Researcher: The target is the uncharacterized N-acetyltransferase YitI from Bacillus subtilis: MLEVKTISVEDTYEIRHRILRPHQSIEQCKYKEDHAEGSFHLGVFYDGTLISIASFSPQSQPLLTEASAYRLRGMATLEGYRDQKAGSTLIKHAEHKLAESGVQAVWCNARHHVKGYYAKLGWKELGEPFDIPGIGNHIVMYKTLRTSR

The starting antibody Fv, numbered sequentially along each chain, is: VH: EVQLQESGPSLVKPSQTLSLTCSVTGDSVTRNYWSWIRKFPGNKLEYMGYIVYDGGTIYHPSLKSRISITRDTSKNQYYLQLNSVTTEDTATYYCASLYLYVWGAGTTVTVSS VL: DIVLTQSPATLSVTPGDSVSLSCRASQSVDSFLHWYQQKSHESPRLLIKYASKLFSGIPSRFSGSGSGTDFTLSINSVETEDFGMYFCQQSYSQTYTFGGGTKLEIK

Structure prediction before any mutation:
Amino acid sequence: MLEVKTISVEDTYEIRHRILRPHQSIEQCKYKEDHAEGSFHLGVFYDGTLISIASFSPQSQPLLTEASAYRLRGMATLEGYRDQKAGSTLIKHAEHKLAESGVQAVWCNARHHVKGYYAKLGWKELGEPFDIPGIGNHIVMYKTLRTSR
Amino acid sequence: EVQLQESGPSLVKPSQTLSLTCSVTGDSVTRNYWSWIRKFPGNKLEYMGYIVYDGGTIYHPSLKSRISITRDTSKNQYYLQLNSVTTEDTATYYCASLYLYVWGAGTTVTVSS
Amino acid sequence: DIVLTQSPATLSVTPGDSVSLSCRASQSVDSFLHWYQQKSHESPRLLIKYASKLFSGIPSRFSGSGSGTDFTLSINSVETEDFGMYFCQQSYSQTYTFGGGTKLEIK
């Protein structure tokens, strides 16, 4: 059974390191905005085990016109659990939470080869593909959020 | 349940290469971080290095010229090679998983002529 | 290397006593400090990760505190099974290091 919970940023470090930054120190798995006001971190639990994480921080994107936007970073799911829809469950929970808070858009720098994953969740491409040295080709993916007012 | 078991010689002569095997059950050597750690006489522990799931390695700088950590994915094993050993390399050697926090029972290696 | 200095080197206590073990880092390791126990003829086992998070299956008489450079492992009411070696370990840098250890022994 999947359960989405708010977690501490410290709870994200092992999965960030294992999945996203395997050749860096665990200290290098911190993001500048991890403790910024309004930031939050989500985890997906499968039968009590943390299997998927993502972090959300207030951050504008130059190509978005929305006044209130959040950046998604650090989306990762443990190998062996990727057939459980954990990532999509996490993202849908976050979209609802952000919309309830009056946030107008959410965006991420997605690796280009996984843009279809975000597209199935209703996210759209923004701008041109770009290369991040040492990491690879990326595209901004975003979704406009409807406030519940 | 993940289990790790060290195997290899208990006695190695100075200037030879120490070779140890870690056999892993309950997980794949391609899915985690797999470490070698040793405990010297006098109870000092040293983290020697580890192999990452993609085959890359990270070694303690003091050992970098002598150490090699490799794996065989078909046997689900990973290995330690330590070249040019001296009596200072006498220790109990452990294999361990970095993020599962599981250790082998250890194997004692004596370097002596 | 980040040097971890453990004190005292040896603690002699009677079962039922409460004790504190110190680990001091040569530079900040933030909260990336872990505590291991090693009993005679056993492999090390993790007690506390990230300074204060009790590992699954470890008795609640163990607790950890601290951040930055100064860390403490506490054992409330030592039991006979607790005698052995205790090590701190940092994972702040990729060059992981251990402290020199504290031996907990019966008085």

Modeller: All structures and binding effects here are model predictions, not experimental measurements.

Researcher: The first trial puts tyrosine in place of H:Asn32 and serine in place of H:Asp54 in the heavy chain, with leucine in place of L:Gln94 in the light chain. What happens?

Modeller: Predicted binding is weaker, so the starting design remains the baseline. There, H:Asp54 hydrogen-bonds to target His23, L:Gln94 rests against target Ser25, and H:Asn32 grazes target Arg18. Serine may be too short to keep the hydrogen bond, but the variant has no reliable pose to confirm that.

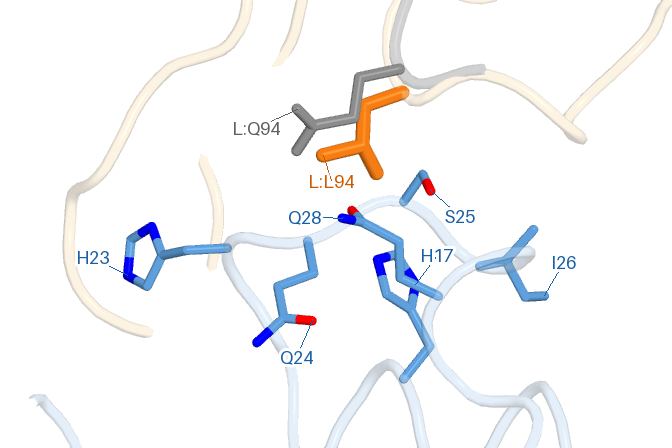
Leucine (orange) in place of L:Gln94 (gray) is overlaid on the baseline pose, with target residues including His23, Gln24 and Ser25 in blue. These views use one predicted model apiece and draw its polar contacts as dashes; the text goes by what most predictions agree on, which may be fewer bonds.

Researcher: What about phenylalanine in place of H:Tyr53, glutamine in place of H:Asp54 and threonine in place of L:Tyr96?

Modeller: That ranks lower. The original residues respectively pack against target Pro22, bond to His23 and brush His17. The new contacts are uncertain, and although both trials replace H:Asp54, neither isolates it.

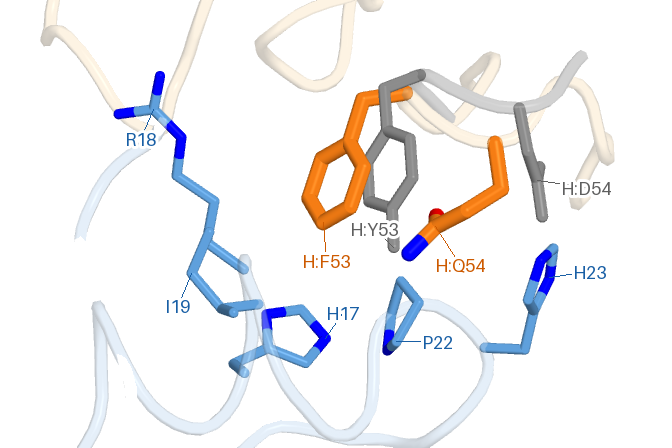
Phenylalanine in place of H:Tyr53 and glutamine in place of H:Asp54 are overlaid on the baseline pose near target Pro22 and His23.

Researcher: And valine in place of L:Tyr50, threonine in place of L:Ser91 and arginine in place of L:Tyr92?

Modeller: This is expected to be a weaker binder. L:Tyr50 hydrogen-bonds to target Glu14 and packs against it and Ile26, which L:Ser91 just reaches. L:Tyr92 lies against target Glu27. Valine has neither ring nor hydroxyl, a plausible cost, though the variant's placement is unresolved.

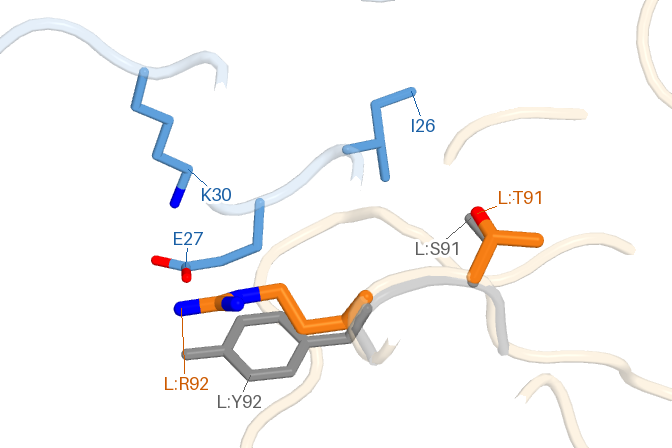
Arginine in place of L:Tyr92 and threonine in place of L:Ser91 are overlaid on the baseline pose beside target Ile26, Glu27 and Lys30.

Researcher: How does alanine in place of H:Ile58 fare with asparagine in place of L:Tyr92?

Modeller: It ranks lower than the baseline. H:Ile58 has no consistent target contact, so removing the ring against target Glu27 is the more visible change. Without a dependable pose or separate variants, either substitution could be responsible.

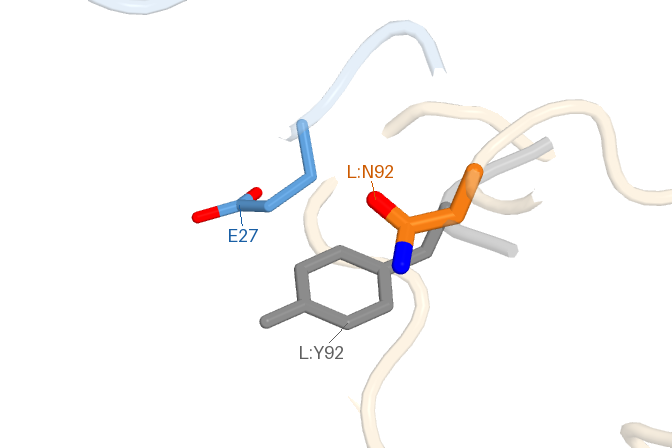
Asparagine in place of L:Tyr92 is shown with target Glu27.

Researcher: Suppose arginine goes in place of each of H:Leu98, L:Lys53 and L:Tyr92?

Modeller: Predicted binding is stronger, and this becomes the baseline. L:Arg92 keeps the packing against target Glu27 and adds a salt bridge, which neutral tyrosine cannot make. L:Arg53 preserves lysine's bridge to target Asp11, and H:Arg98 just reaches target His17, where leucine has no steady contact.

Elsewhere, H:Tyr33 gains a bond to the target backbone at Arg18, losing one at Pro22 and its packing against His17. H:Val52 leaves target His23, and L:Asp30 comes near the like charge of target Glu27. The new salt bridge may outweigh those costs, but L:Arg92 also appears in the lower-ranked third trial, so it guarantees nothing.

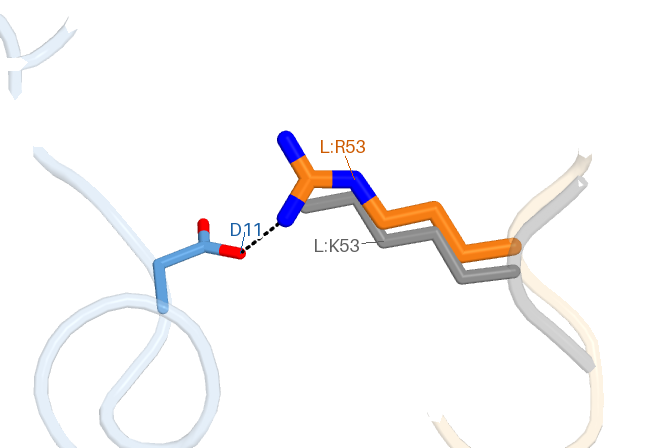
Arginine in place of L:Lys53 is shown with target Asp11.

Researcher: What follows from valine in place of H:Thr30, glutamate in place of H:Asp54 and tyrosine in place of H:Arg98?

Modeller: The design ranks far lower. In the baseline, H:Thr30 and H:Arg98 lightly touch target Glu79 and His17, while H:Asp54 bonds to target His23. A longer acid or a rigid ring might fit poorly beside these histidines, but no trustworthy pose emerges.

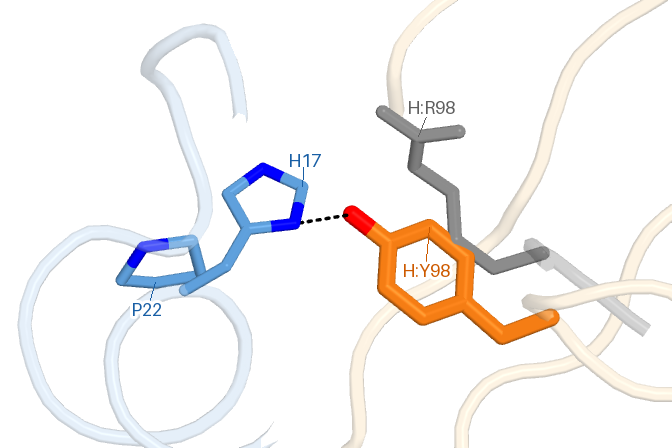
Tyrosine in place of H:Arg98 appears with target His17 and Pro22.

Researcher: What does valine in place of H:Tyr99 do alone?

Modeller: Predicted binding is much weaker. This CDR-H3 tyrosine lies across Glu14, His17 and Arg18 on a target helix and hydrogen-bonds to His17. Valine's contacts are uncertain, but it is probably too short to span that surface, and it has no hydroxyl.

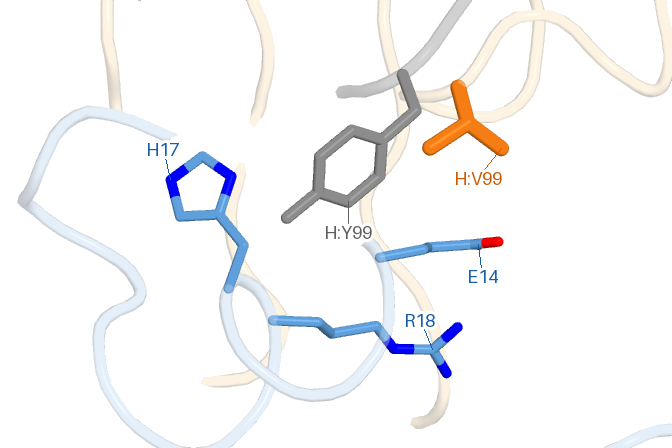
Valine in place of H:Tyr99 appears with target Glu14, His17 and Arg18.

Researcher: And tryptophan in place of H:Tyr99?

Modeller: It too ranks far lower, with no settled pose. An aromatic ring is apparently not enough. Tryptophan is bulkier and positions its hydrogen-bond donor differently, which suggests that the site beside target His17 favors tyrosine's particular shape and polarity.

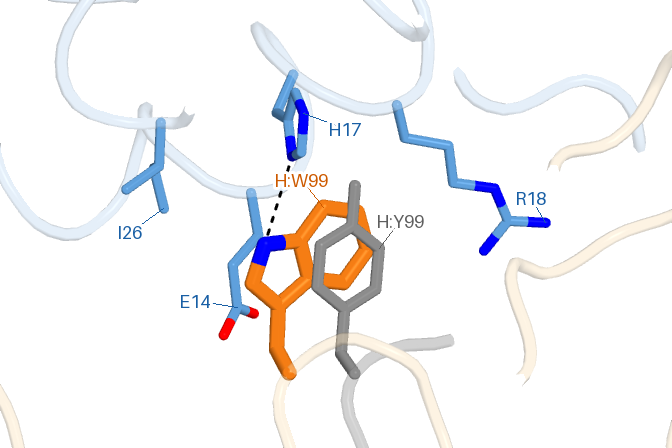
Tryptophan in place of H:Tyr99 appears with target Glu14, His17, Arg18 and Ile26.

Researcher: How about histidine in place of H:Tyr33 and glutamine in place of L:Ser31?

Modeller: This is expected to be a much stronger binder, and both substitutions join the baseline. H:His33 keeps tyrosine's packing against target Arg18 and the bond to its backbone, while giving up packing against Pro22. L:Gln31 grazes target Glu10, as serine does, and also Tyr13.

Two more hydrogen bonds to the target backbone appear, from H:Tyr53 to Ile19 and from H:Arg98 to Pro22. The smaller ring may let its neighbors settle closer, although the two substitutions cannot be credited separately.

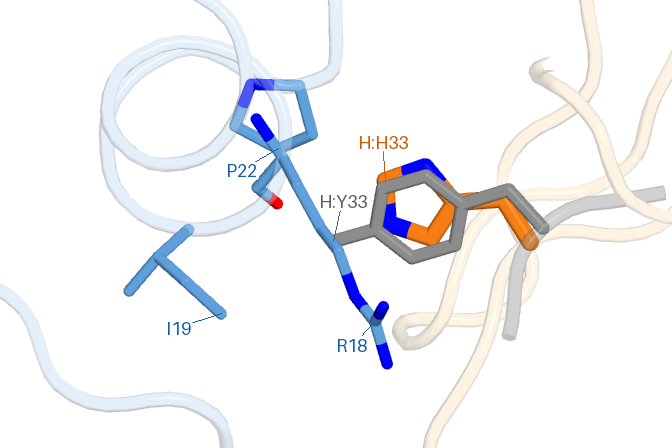
Histidine in place of H:Tyr33 is drawn with target Arg18, Ile19 and Pro22.

Researcher: What comes of serine in place of H:His33, methionine in place of H:Arg98 and lysine in place of L:Arg53?

Modeller: Predicted binding is far weaker. Serine loses histidine's hold on target Arg18. Methionine only skims target His17 and Pro22, where arginine donates hydrogen bonds to both. Lysine retains the bridge to target Asp11, so the heavy-chain substitutions are the likelier cause.

H:Tyr99 also loses a bond to the target's Arg18 backbone. New contacts from H:Tyr50 to target Pro22, and from H:Val52 and H:Ile58 to target His23, do not appear to compensate.

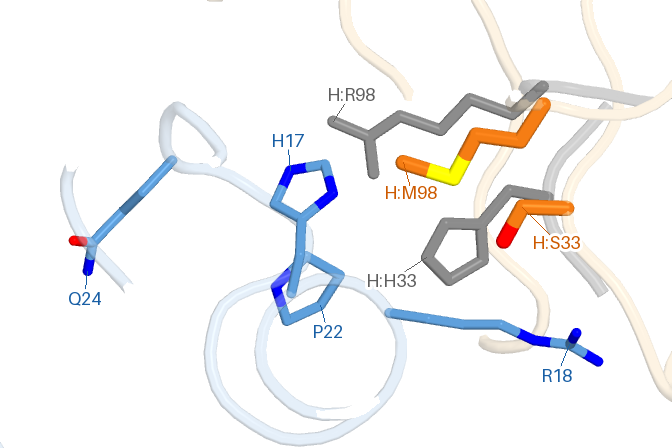
Methionine in place of H:Arg98 and serine in place of H:His33 are drawn with target His17, Arg18 and Pro22.

Researcher: What if phenylalanine goes in place of each of H:Tyr53, L:Ser91 and L:Ser93?

Modeller: It ranks about the same, and the baseline stays. Lacking a hydroxyl, H:Phe53 trades the bond to target Ile19 for packing against Pro22. L:Phe91 and L:Phe93 pack against target Ile26 and Glu27, where the serines make little or no contact.

L:Tyr50 also gains packing against target Ile26, and L:Arg92 adds a backbone bond to target Glu27 but nears positively charged Lys30. Meanwhile H:Tyr99 loses its contacts with target Arg18. Gains and losses may cancel.

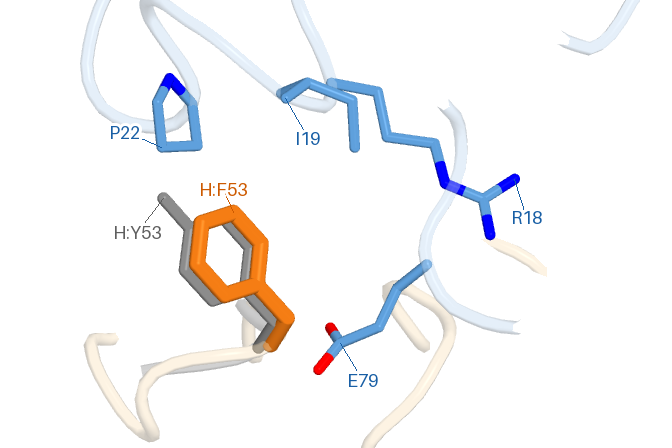
Phenylalanine in place of H:Tyr53 is shown with target Arg18, Ile19, Pro22 and Glu79.

Researcher: And arginine in place of H:Tyr53, by itself?

Modeller: Predicted binding is essentially unchanged, so tyrosine stays. The bond to the target's Ile19 backbone gives way to a salt bridge with Glu79, but target Arg82 is close by. Repulsion and the lost bond plausibly offset the new attraction.

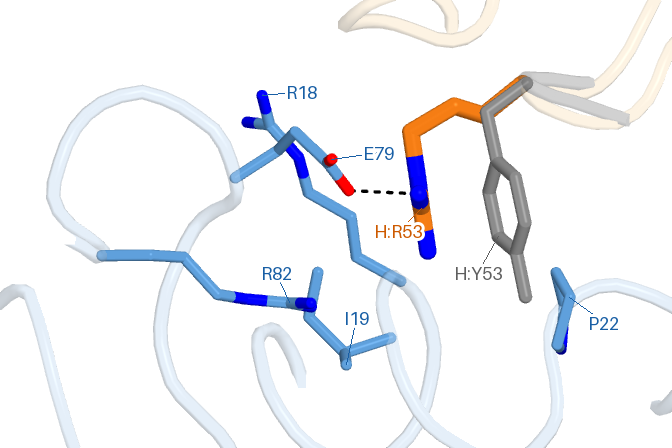
Arginine in place of H:Tyr53 is shown with target Ile19, Glu79 and Arg82.

Researcher: How does leucine in place of H:Tyr99 compare?

Modeller: It is expected to be a far weaker binder. Tyrosine now bonds to both target His17 and the Arg18 backbone while covering the helix. Leucine cannot be placed reliably, and its side chain offers no hydrogen bonds. As with valine and tryptophan, hydrophobic bulk seems insufficient.

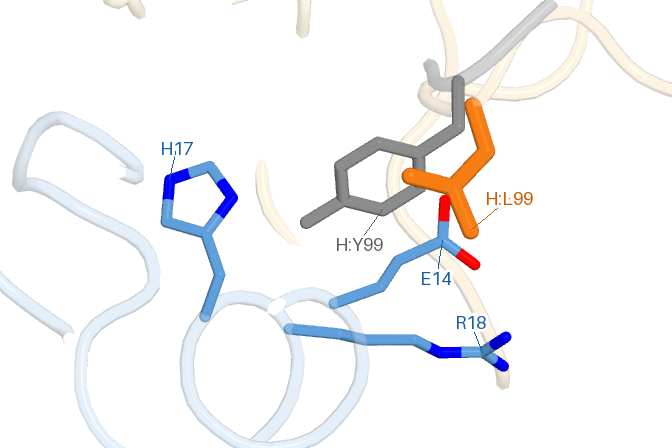
Leucine in place of H:Tyr99 is overlaid on the baseline pose beside target Glu14, His17 and Arg18.

Researcher: What about isoleucine in place of H:Asn32 with aspartate in place of H:Tyr53?

Modeller: That pair ranks much lower. H:Asn32 only brushes target Arg18, whereas H:Tyr53 bonds to target Ile19. Aspartate lacks the reach of tyrosine, phenylalanine or arginine and might repel target Glu79. The pose is uncertain, however, and isoleucine could contribute.

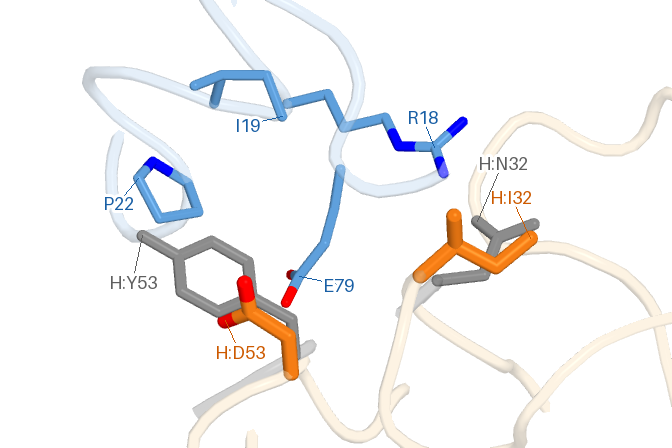
Aspartate in place of H:Tyr53 and isoleucine in place of H:Asn32 are overlaid on the baseline pose near target Arg18, Ile19 and Glu79.

Researcher: And serine in place of H:His33 with methionine in place of H:Arg98, this time keeping L:Arg53?

Modeller: Predicted binding is again much weaker, so this pair suffices without the light-chain substitution. No clear pose emerges, but losing hydrogen bonds to target His17, Arg18 and Pro22 is a reasonable explanation. Each substitution's share remains unknown.

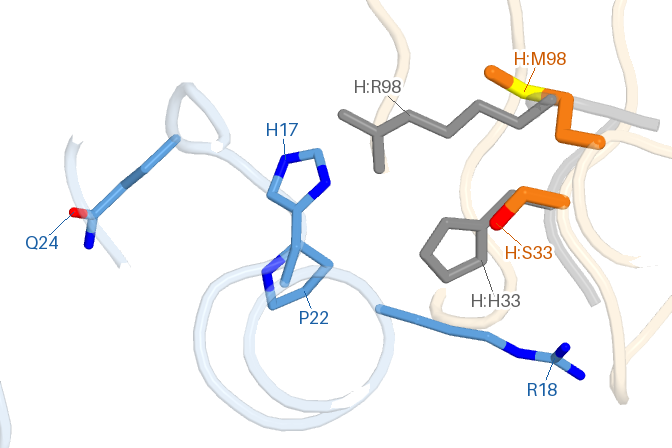
Methionine in place of H:Arg98 and serine in place of H:His33 are overlaid on the baseline pose near target His17, Arg18 and Pro22.

Researcher: What happens with lysine in place of H:Val52, leucine in place of L:Phe32 and lysine in place of L:Arg92?

Modeller: The variant ranks far lower. In the baseline, H:Val52 meets target Pro22, L:Phe32 nestles against target Tyr13, Ile26 and Lys30, and L:Arg92 pairs with target Glu27. Adding charge at a nonpolar contact or removing the broad ring could hurt, though the new geometry is unresolved.

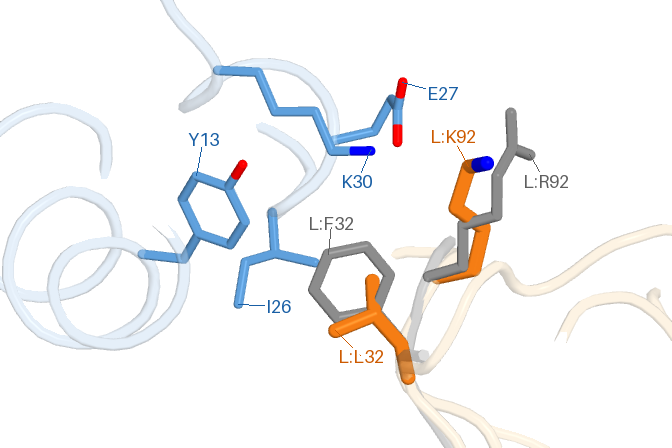
Leucine in place of L:Phe32 and lysine in place of L:Arg92 are overlaid on the baseline pose near target Tyr13, Ile26, Glu27 and Lys30.

Researcher: What does valine in place of H:Tyr50 do?

Modeller: It ranks higher and becomes the baseline. Tyrosine scarcely reaches target Pro22, and valine has no steady target contact. H:Val52 gains packing against target His23, while H:Arg98 loses its bond to target His17. Removing bulk may let the neighbors adjust, but the contacts do not clearly explain the gain.

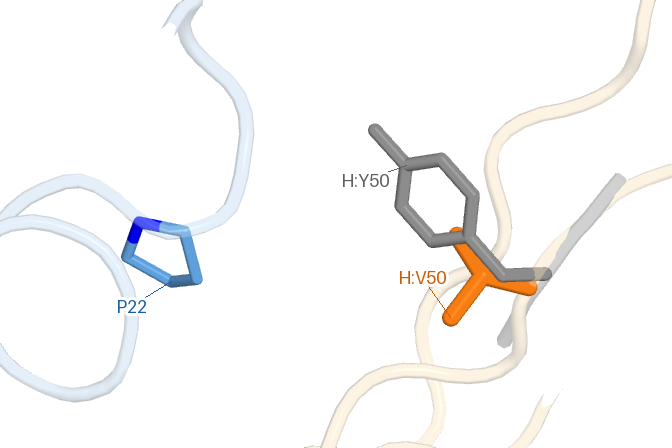
Valine in place of H:Tyr50 is drawn with target Pro22.

Researcher: Which design is best overall?

Modeller: The one carrying H:His33, H:Val50, H:Arg98, L:Gln31, L:Arg53 and L:Arg92. It ranks far higher than the start and has a confidently predicted interface: VH: EVQLQESGPSLVKPSQTLSLTCSVTGDSVTRNHWSWIRKFPGNKLEYMGVIVYDGGTIYHPSLKSRISITRDTSKNQYYLQLNSVTTEDTATYYCASRYLYVWGAGTTVTVSS VL: DIVLTQSPATLSVTPGDSVSLSCRASQSVDQFLHWYQQKSHESPRLLIKYASRLFSGIPSRFSGSGSGTDFTLSINSVETEDFGMYFCQQSRSQTYTFGGGTKLEIK

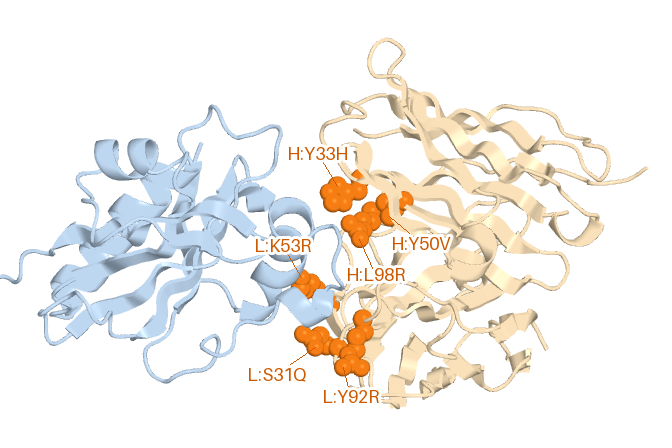
The whole final complex shows the target in pale blue, the binder in pale orange and side chains differing from the start as orange spheres.

Researcher: What does this target want from a binder?

Modeller: The predictions favor tyrosine at H:99, lying across target Glu14, His17 and Arg18, surrounded by hydrogen bonds to the target backbone: H:His33 to Arg18, H:Tyr53 to Ile19 and H:Arg98 to Pro22. Target His23 takes a bond from H:Asp54 and nonpolar packing from H:Val52 and H:Ile58, with valine preferred to tyrosine at nearby H:50.

They also favor partners for the target's acids: L:Arg92 for Glu27, a positive side chain at L:53 for Asp11, and the hydroxyls of H:Tyr101 and L:Tyr50 for Glu14. The ring of L:Phe32 covers target Tyr13, Ile26 and Lys30. Most of these preferences rest on contacts or grouped substitutions.

The clearest thing to avoid is replacing H:Tyr99, followed by stripping the hydrogen bonds of H:His33 and H:Arg98 together. Every trial changing H:Asp54 also ranks lower, though never as a lone substitution. H:53 is more forgiving, accepting arginine or, alongside other substitutions, phenylalanine, but the predictions give no support to a short acid there.